Biochemist: What are the two sequences?

Structural biologist: The target is an HTH gntR-type domain-containing protein from Enterobacteriaceae, possibly just one domain of it: MGHKPLYRQIADRIREQITCGELKPGDALPTESALQTEFGVSRVTVRQALRQLVEQQILESIQGSGTYVKEERVNYDYFSVNQF

The starting binder is a nanobody: QVQLVESGGGSVQAGGSLRLSCAASGNTSSIYVLGWFRQAPGKEREGVAALHVVLGVTYYADSVKGRFTVSLDNAKNTVYLQMNSLKPEDTALYYCAAIVRPGDDNWLNPALYNYWGQGTQVTVSA

This is the structural model for those sequences.
Amino acid sequence: MGHKPLYRQIADRIREQITCGELKPGDALPTESALQTEFGVSRVTVRQALRQLVEQQILESIQGSGTYVKEERVNYDYFSVNQF
Amino acid sequence: QVQLVESGGGSVQAGGSLRLSCAASGNTSSIYVLGWFRQAPGKEREGVAALHVVLGVTYYADSVKGRFTVSLDNAKNTVYLQMNSLKPEDTALYYCAAIVRPGDDNWLNPALYNYWGQGTQVTVSA
């Protein structure tokens, strides 16, 4: 049974890629169109996933350039109680 | 092109179980979602279950949650519908369907599906 919203499923997949080192700090993510093709979901769902990760300080969105894995995560943040 | 062939339909008493199979062939690498639909006489076709091939996410109609399970054998390009605790109201012609172009994420909506099988009859007697 699928319990999580679809955008969270995609966000979790991207987070895993970062955790395992497939995506490294400073790396550009694929375009929204490429992510749609990779995951087979709507554009709205891809955008929601990326927005969640940007709000969580995992990704950085640079207007006109793309979305990147944040270069340096500030090491003070292990508290999950901090809501966006 | 994608071809879908359902099998496993039949007659069963209420409370029984059946497993439907849907073998996909052709350009199967283009499939993003495999869905099961059903149509009873005099009723509209309704979504039963769907499985997203890339993400492994499943979705079920409320009327079948907890009784039906959709699963996929990627090696055989075959999607299954395990139907437990069958009821007379589950009697219908069951169809397998595939989405090959990503779009709206409402996968119980038959309008999103690009390819359809011929259907397999399930009859549940009281």
């Amino acid at each position: 049974m699928g319990h999580k919203p679809l955008y969270r499923q995609i966000a979790d997949r991207i987070r895993e890629q970062i955790t395992c080192g497939e995506l490294k700090p400073g790396d550009a993510l694929p375009t929204e169109s490429a992510l749609q093709t990779e995951f087979g979901v709507s554009r709205v769902t891809v955008r929601q996933a990326l927005r969640q990760l940007v709000e969580q300080q995992i990704l950085e969105s640079i207007q006109g350039s793309g979305t990147y894995v944040k270069e340096e995560r500030v090491n003070y943040d292990y508290f999950s109680v901090n809501q966006f | 092109q994608v071809q879908l062939v359902e099998s496993g339909g039949g007659s069963v008493q209420a409370g029984g179980s059946l497993r439907l199979s849907c073998a996909a062939s052709g350009n199967t690498s283009s499939i993003y979602v495999l869905g099961w639909f059903r149509q009873a006489p005099g009723k509209e076709r309704e979504g039963v279950a769907a499985l997203h091939v890339v993400l492994g996410v499943t979705y079920y109609a409320d009327s079948v949650k907890g009784r039906f399970t959709v699963s996929l054998d990627n090696a055989k390009n075959t999607v299954y519908l395990q139907m437990n605790s069958l009821k007379p109201e589950d009697t219908a012609l069951y169809y397998c369907a595939a989405i090959v172009r990503p779009g709206d994420d409402n996968w119980l909506n038959p309008a999103l599906y690009n390819y359809w099988g011929q259907g397999t009859q399930v009859t549940v007697s009281a």

Numbering runs sequentially along each chain, without an antibody scheme. Every structure and outcome here is computed, and nothing is measured.

Biochemist: Where does the nanobody sit?

Structural biologist: Against the target's helical residues Leu6, Gln9, Ile10, Arg13, Thr37, Phe39 and Thr45, and its loop from Gly40 to Ser42. The binder's CDR1 reaches Thr37, CDR2 covers Phe39 and the helix bearing Gln9, and CDR3 follows the loop.

Biochemist: What does changing the binder's Gly103 to Val do in CDR3?

Structural biologist: The predicted effect is positive, so this becomes the best design so far. The residue's backbone hydrogen bond moves from target Ser42 to Gly40, and binder Asp104 now bonds to Ser42. Valine is less flexible than glycine and may hold CDR3 in this shifted register.

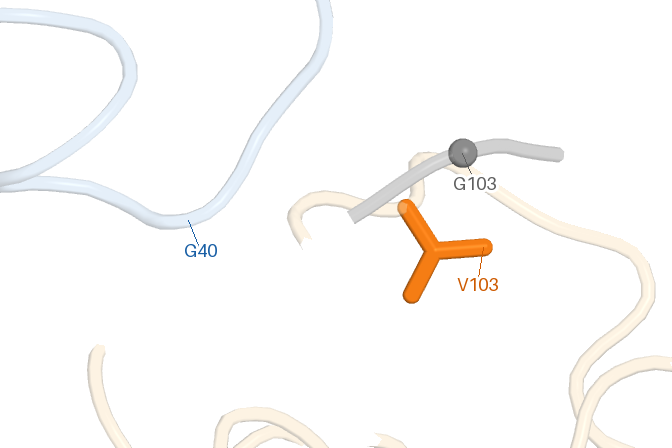
Gly103 to Val near target Gly40, with the old side chain gray, the new one orange and target residues blue. In every panel, a dashed line is a polar contact in that particular model; some don't hold up in repeat predictions, and the text doesn't count them.

Biochemist: And His52 to Arg, in CDR2?

Structural biologist: That has a large negative predicted effect. Histidine hydrogen-bonds to the backbone of target Phe39 and Gly40, while the variant has no reliable placement on the target. The longer side chain may not fit these surroundings.

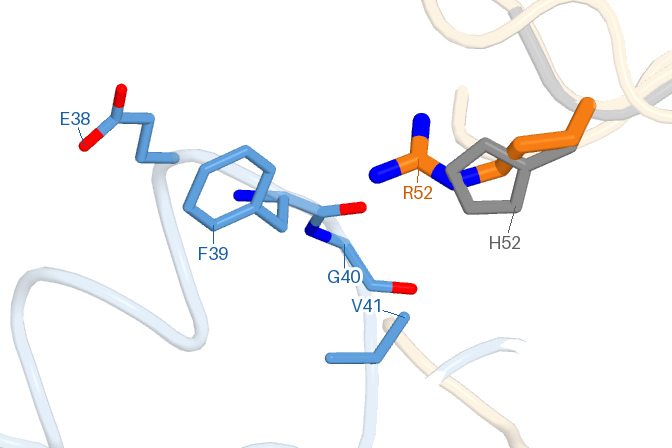
His52 to Arg, overlaid on the earlier pose near target Phe39 and Gly40.

Biochemist: What about His52 to Arg together with Gly56 to Asp and Val57 to Thr?

Structural biologist: Here the predicted effect is positive, and all three edits carry forward. Arg52 bonds to the target's Gly40 backbone and touches Leu6. Where Val57 touched target Leu6, Thr57 meets His3 and hydrogen-bonds to Gln9, which valine's side chain cannot do. Asp56 makes no lasting contact. Arginine's value apparently depends on its neighbors.

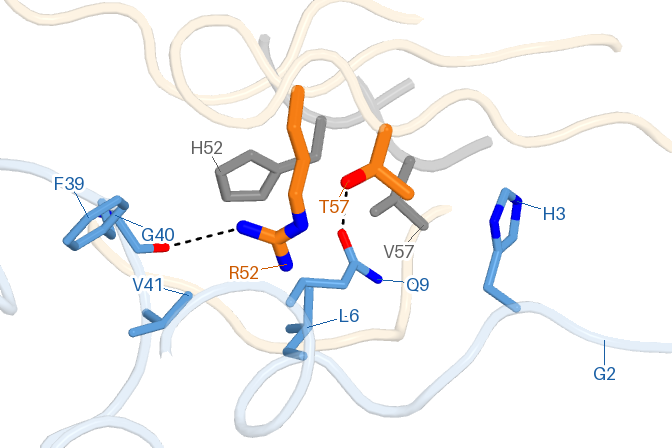
His52 to Arg and Val57 to Thr, with target Leu6, Gln9 and Gly40.

Biochemist: Asn106 to Asp with Leu108 to Asp, in CDR3?

Structural biologist: The pair has a positive predicted effect and joins the best design so far. Neither position holds the target before or after, so contacts don't explain it. The added negative charge might act indirectly.

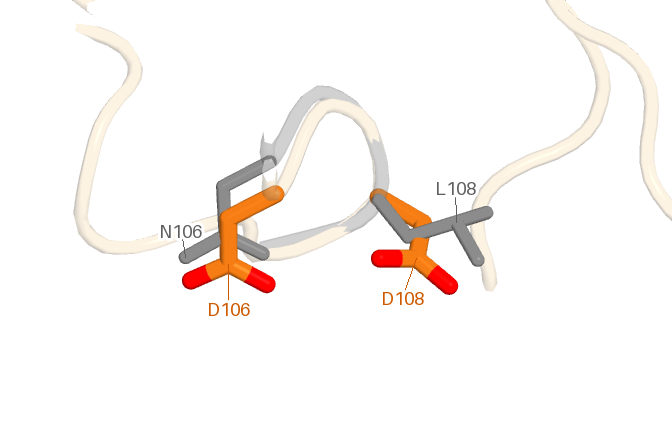
Asn106 to Asp and Leu108 to Asp, with no target residue close enough to draw.

Biochemist: How does CDR2 take Arg52 to His, Leu55 to Phe and Thr57 to Val?

Structural biologist: The predicted effect is strongly negative. His52 keeps arginine's partners, and Phe55 touches more of the target than leucine did, but position 55 loses its backbone bond to target Arg13 and position 57 its bond to Gln9. Extra contact may not repay lost hydrogen bonds, though no single edit can be blamed.

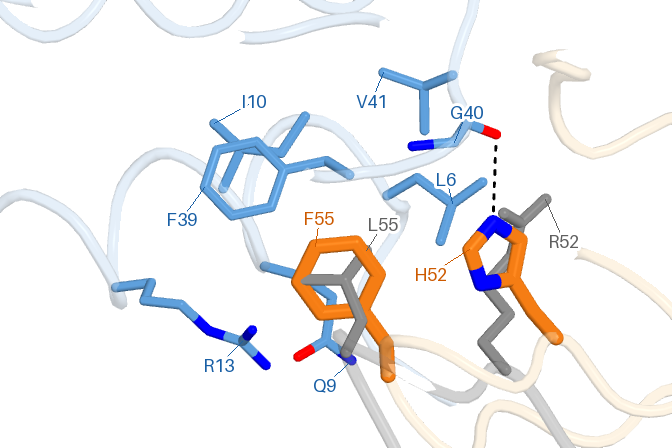
Leu55 to Phe and Arg52 to His, with target Leu6, Ile10, Arg13 and Phe39.

Biochemist: Val33 to Arg in CDR1, plus Asp56 to Arg and Thr57 to Val?

Structural biologist: Strongly negative in the prediction, with no dependable pose. Val33 had no regular target contact. Arg56 could be repelled by target Arg13, which aspartate grazed, and Val57 lacks the hydroxyl for target Gln9, but these are inferences.

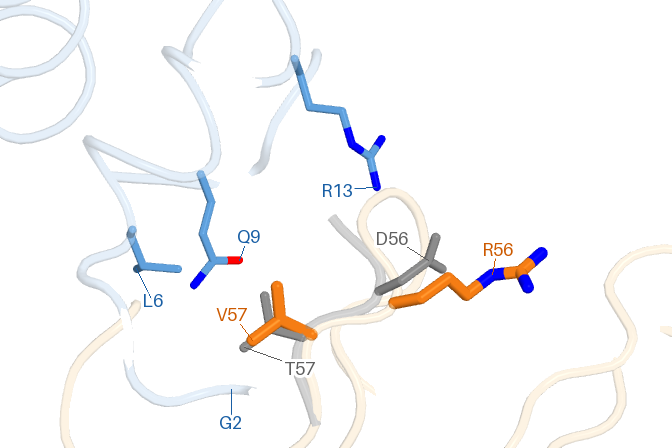
Asp56 to Arg and Thr57 to Val, overlaid on the earlier pose near target Gln9 and Arg13.

Biochemist: What does Thr58 to Lys do?

Structural biologist: Its predicted effect is neutral, so it isn't kept. Threonine stays clear of the target and lysine only brushes target His3, suggesting a position at the margin of the site.

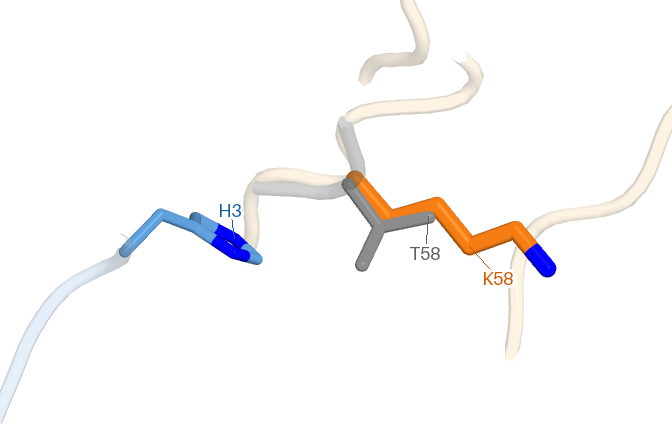
Thr58 to Lys beside target His3.

Biochemist: And Tyr32 to Val, in CDR1?

Structural biologist: Essentially no predicted effect, and tyrosine stays. Valine still touches target Gly40, but gives up the contact with Phe39 and the hydrogen bond to the Thr37 backbone. That bond seems dispensable, although binder Leu55 adds a contact with target Arg13 that might compensate.

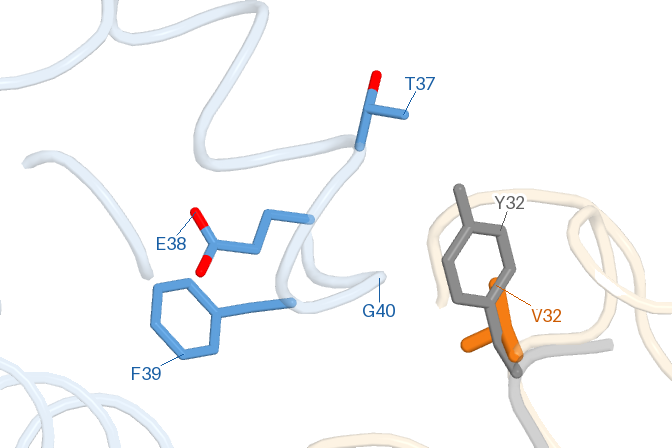
Tyr32 to Val, with target Thr37, Phe39 and Gly40.

Biochemist: Leu55 to Tyr?

Structural biologist: A large negative effect is predicted. Leucine nestles among target Gln9, Ile10 and Phe39, with its backbone bonded to Arg13. Tyrosine touches only Arg13 and Phe39 and loses that bond, while binder Val54 loses target Phe39. A rigid ring probably suits this hydrophobic patch less well, consistent with the Phe55 variant.

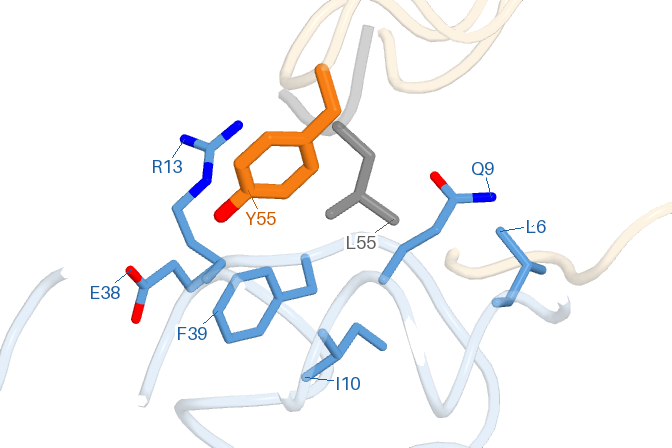
Leu55 to Tyr, with target Gln9, Ile10, Arg13 and Phe39.

Biochemist: What happens with Asp104 to Gly and Asp105 to Asn?

Structural biologist: The predicted effect is negative, and large. Asp104 hydrogen-bonds to the target's Ser42 backbone and to the Ser42 and Thr45 hydroxyls, ideal partners for a carboxylate. Glycine merely skims Ser42. Position 105 grazes target Leu6 either way, so losing Asp104 is the likelier cause. New bonds from CDR2 to target His3 and Gln9 don't make up for it.

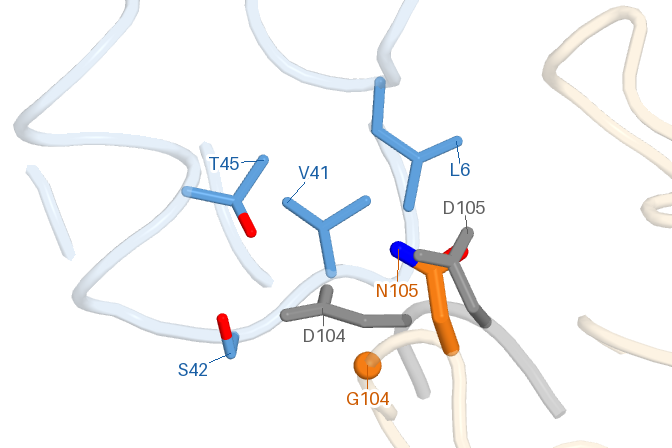
Asp104 to Gly and Asp105 to Asn, with target Leu6, Ser42 and Thr45.

Biochemist: Asp56 to Gly with Thr57 to Ala?

Structural biologist: Together they have a negative predicted effect. Glycine drops the faint contact with target Arg13, and alanine can't hydrogen-bond to target Gln9 and hardly reaches it. The lost bond or a floppier CDR2 could be responsible.

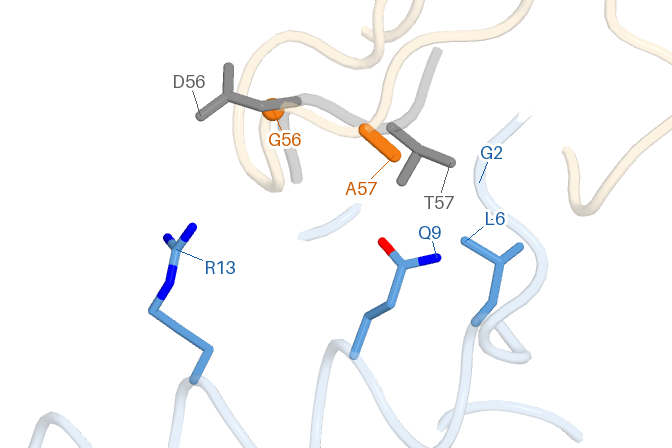
Thr57 to Ala and Asp56 to Gly, with target Gln9 and Arg13.

Biochemist: And Asp56 to Asn by itself?

Structural biologist: The predicted effect is negligible, so aspartate remains. The light touch on target Arg13 disappears, as does binder Leu55's backbone bond to it. Neither that bond nor the charge at position 56 looks essential.

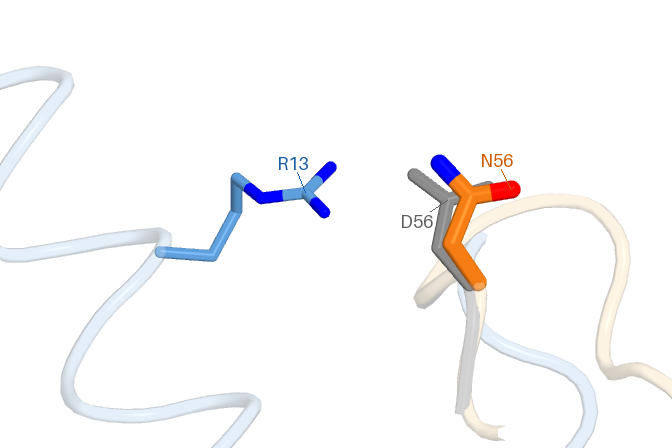
Asp56 to Asn near target Arg13.

Biochemist: What about Thr58 to Lys combined with Arg101 to Asn in CDR3?

Structural biologist: This variant has a positive predicted effect and becomes the best design so far. Neither position engages the target, before or after. Binder Asp105 settles against target Leu6 and Leu55 loses its bond to Arg13, which hardly explains the gain. Since Lys58 alone was neutral, Asn101 or the combination probably matters.

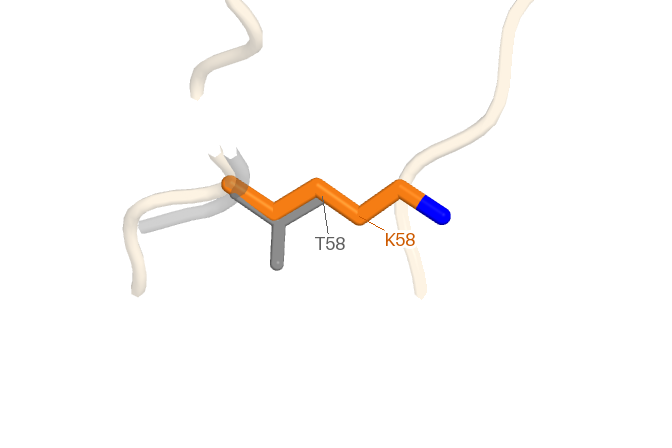
Thr58 to Lys, with no target residue close enough to draw.

Biochemist: Pro102 to Val and Asp104 to Ser?

Structural biologist: The prediction shows a large negative effect. Val102 keeps proline's contacts with target Gly40 and Val41 and adds Ser42, but Ser104 loses all of aspartate's bonds to target Ser42 and Thr45. That again points to the carboxylate, though proline's rigidity may also count.

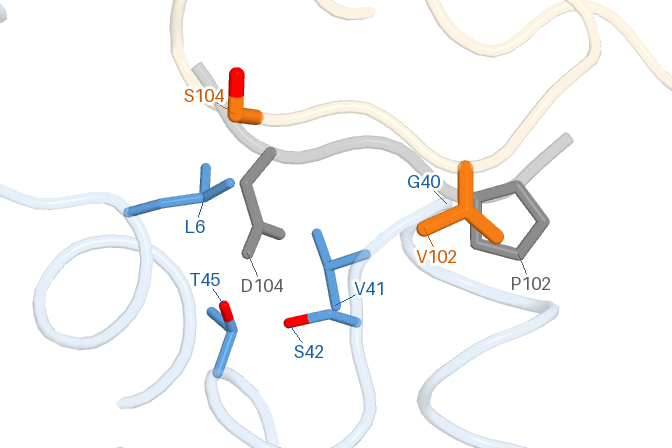
Pro102 to Val and Asp104 to Ser, with target Gly40, Val41, Ser42 and Thr45.

Biochemist: How about Arg52 to His, Thr57 to Val and Lys58 to Pro?

Structural biologist: Their predicted effect is negative. His52 bonds to the target's Phe39 and Gly40 backbone but leaves Leu6. Val57 touches target Leu6 and Gln9 without hydrogen-bonding, and Pro58 just brushes His3. The hold on the Gln9 helix seems looser.

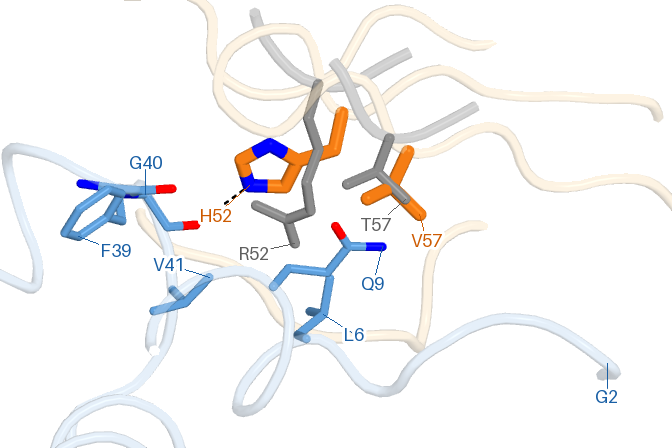
Arg52 to His and Thr57 to Val, with target Leu6, Gln9, Phe39 and Gly40.

Biochemist: And Arg52 to His alone?

Structural biologist: That is predicted to have a strongly negative effect. Histidine gains the backbone bond to target Phe39 but loses Leu6. Binder Asp104 also loses its contact with target Leu6, and Thr57 no longer rests against Gln9. Arginine's reach seems to support its neighbors in this remodeled CDR2, though not in the original one.

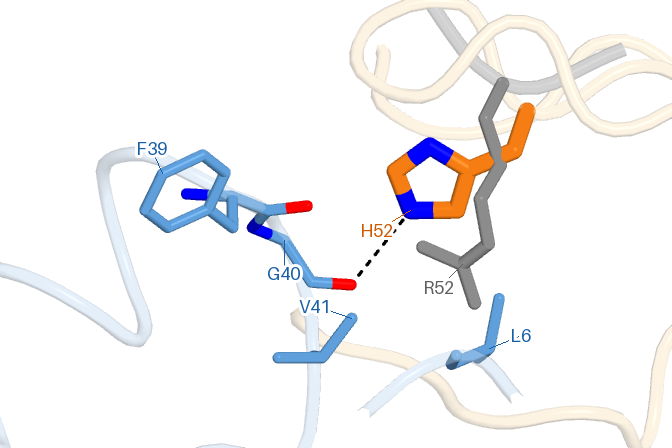
Arg52 to His, with target Leu6, Phe39 and Gly40.

Biochemist: Tyr32 to Trp with Val103 to Leu?

Structural biologist: The predicted effect is sharply negative. Trp32 still touches target Thr37 and Gly40 but loses the backbone hydrogen bond, while Leu103 keeps valine's bond to Gly40. Binder Thr57 stops resting against target Gln9. Since Val32 managed without the Thr37 bond, added bulk at either position is the likelier problem.

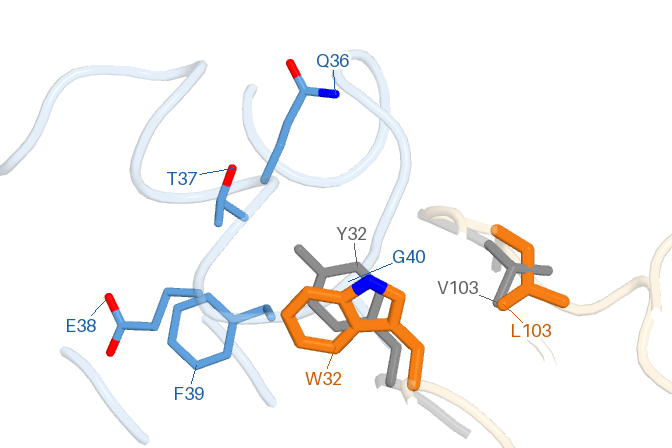
Tyr32 to Trp and Val103 to Leu, with target Thr37, Phe39 and Gly40.

Biochemist: Which design is best overall?

Structural biologist: The one carrying Arg52, Asp56, Thr57, Lys58, Asn101, Val103, Asp106 and Asp108. Its interface is confidently modeled, and the predicted effect relative to the start is strongly positive: QVQLVESGGGSVQAGGSLRLSCAASGNTSSIYVLGWFRQAPGKEREGVAALRVVLDTKYYADSVKGRFTVSLDNAKNTVYLQMNSLKPEDTALYYCAAIVNPVDDDWDNPALYNYWGQGTQVTVSA

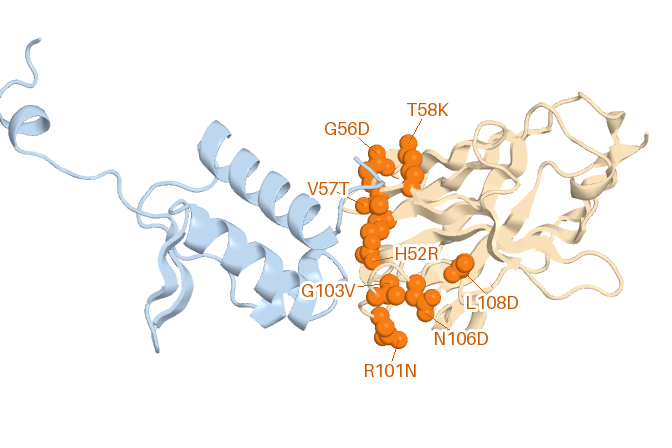
The final complex, with the target pale blue, the binder pale orange and the changed side chains as orange spheres.

Biochemist: So what does this target want from a binder?

Structural biologist: The predictions favor a carboxylate at binder position 104 for target Ser42 and Thr45, with Pro102 and Val103 lying along target Gly40 and Val41. In CDR2 they favor Val54 and Leu55 against target Phe39, with the leucine also reaching Ile10, and a small hydroxyl side chain at 57 for target Gln9. Arg52 spans target Leu6 and Gly40, but is favored only in the CDR2 that also carries Asp56 and Thr57.

Positions 32, 56 and 58 tolerate some change, and edits away from the contacts can help. The predictions argue against aromatic rings at 55, removing the carboxylate at 104 or the hydroxyl at 57, and enlarging 32 and 103 together.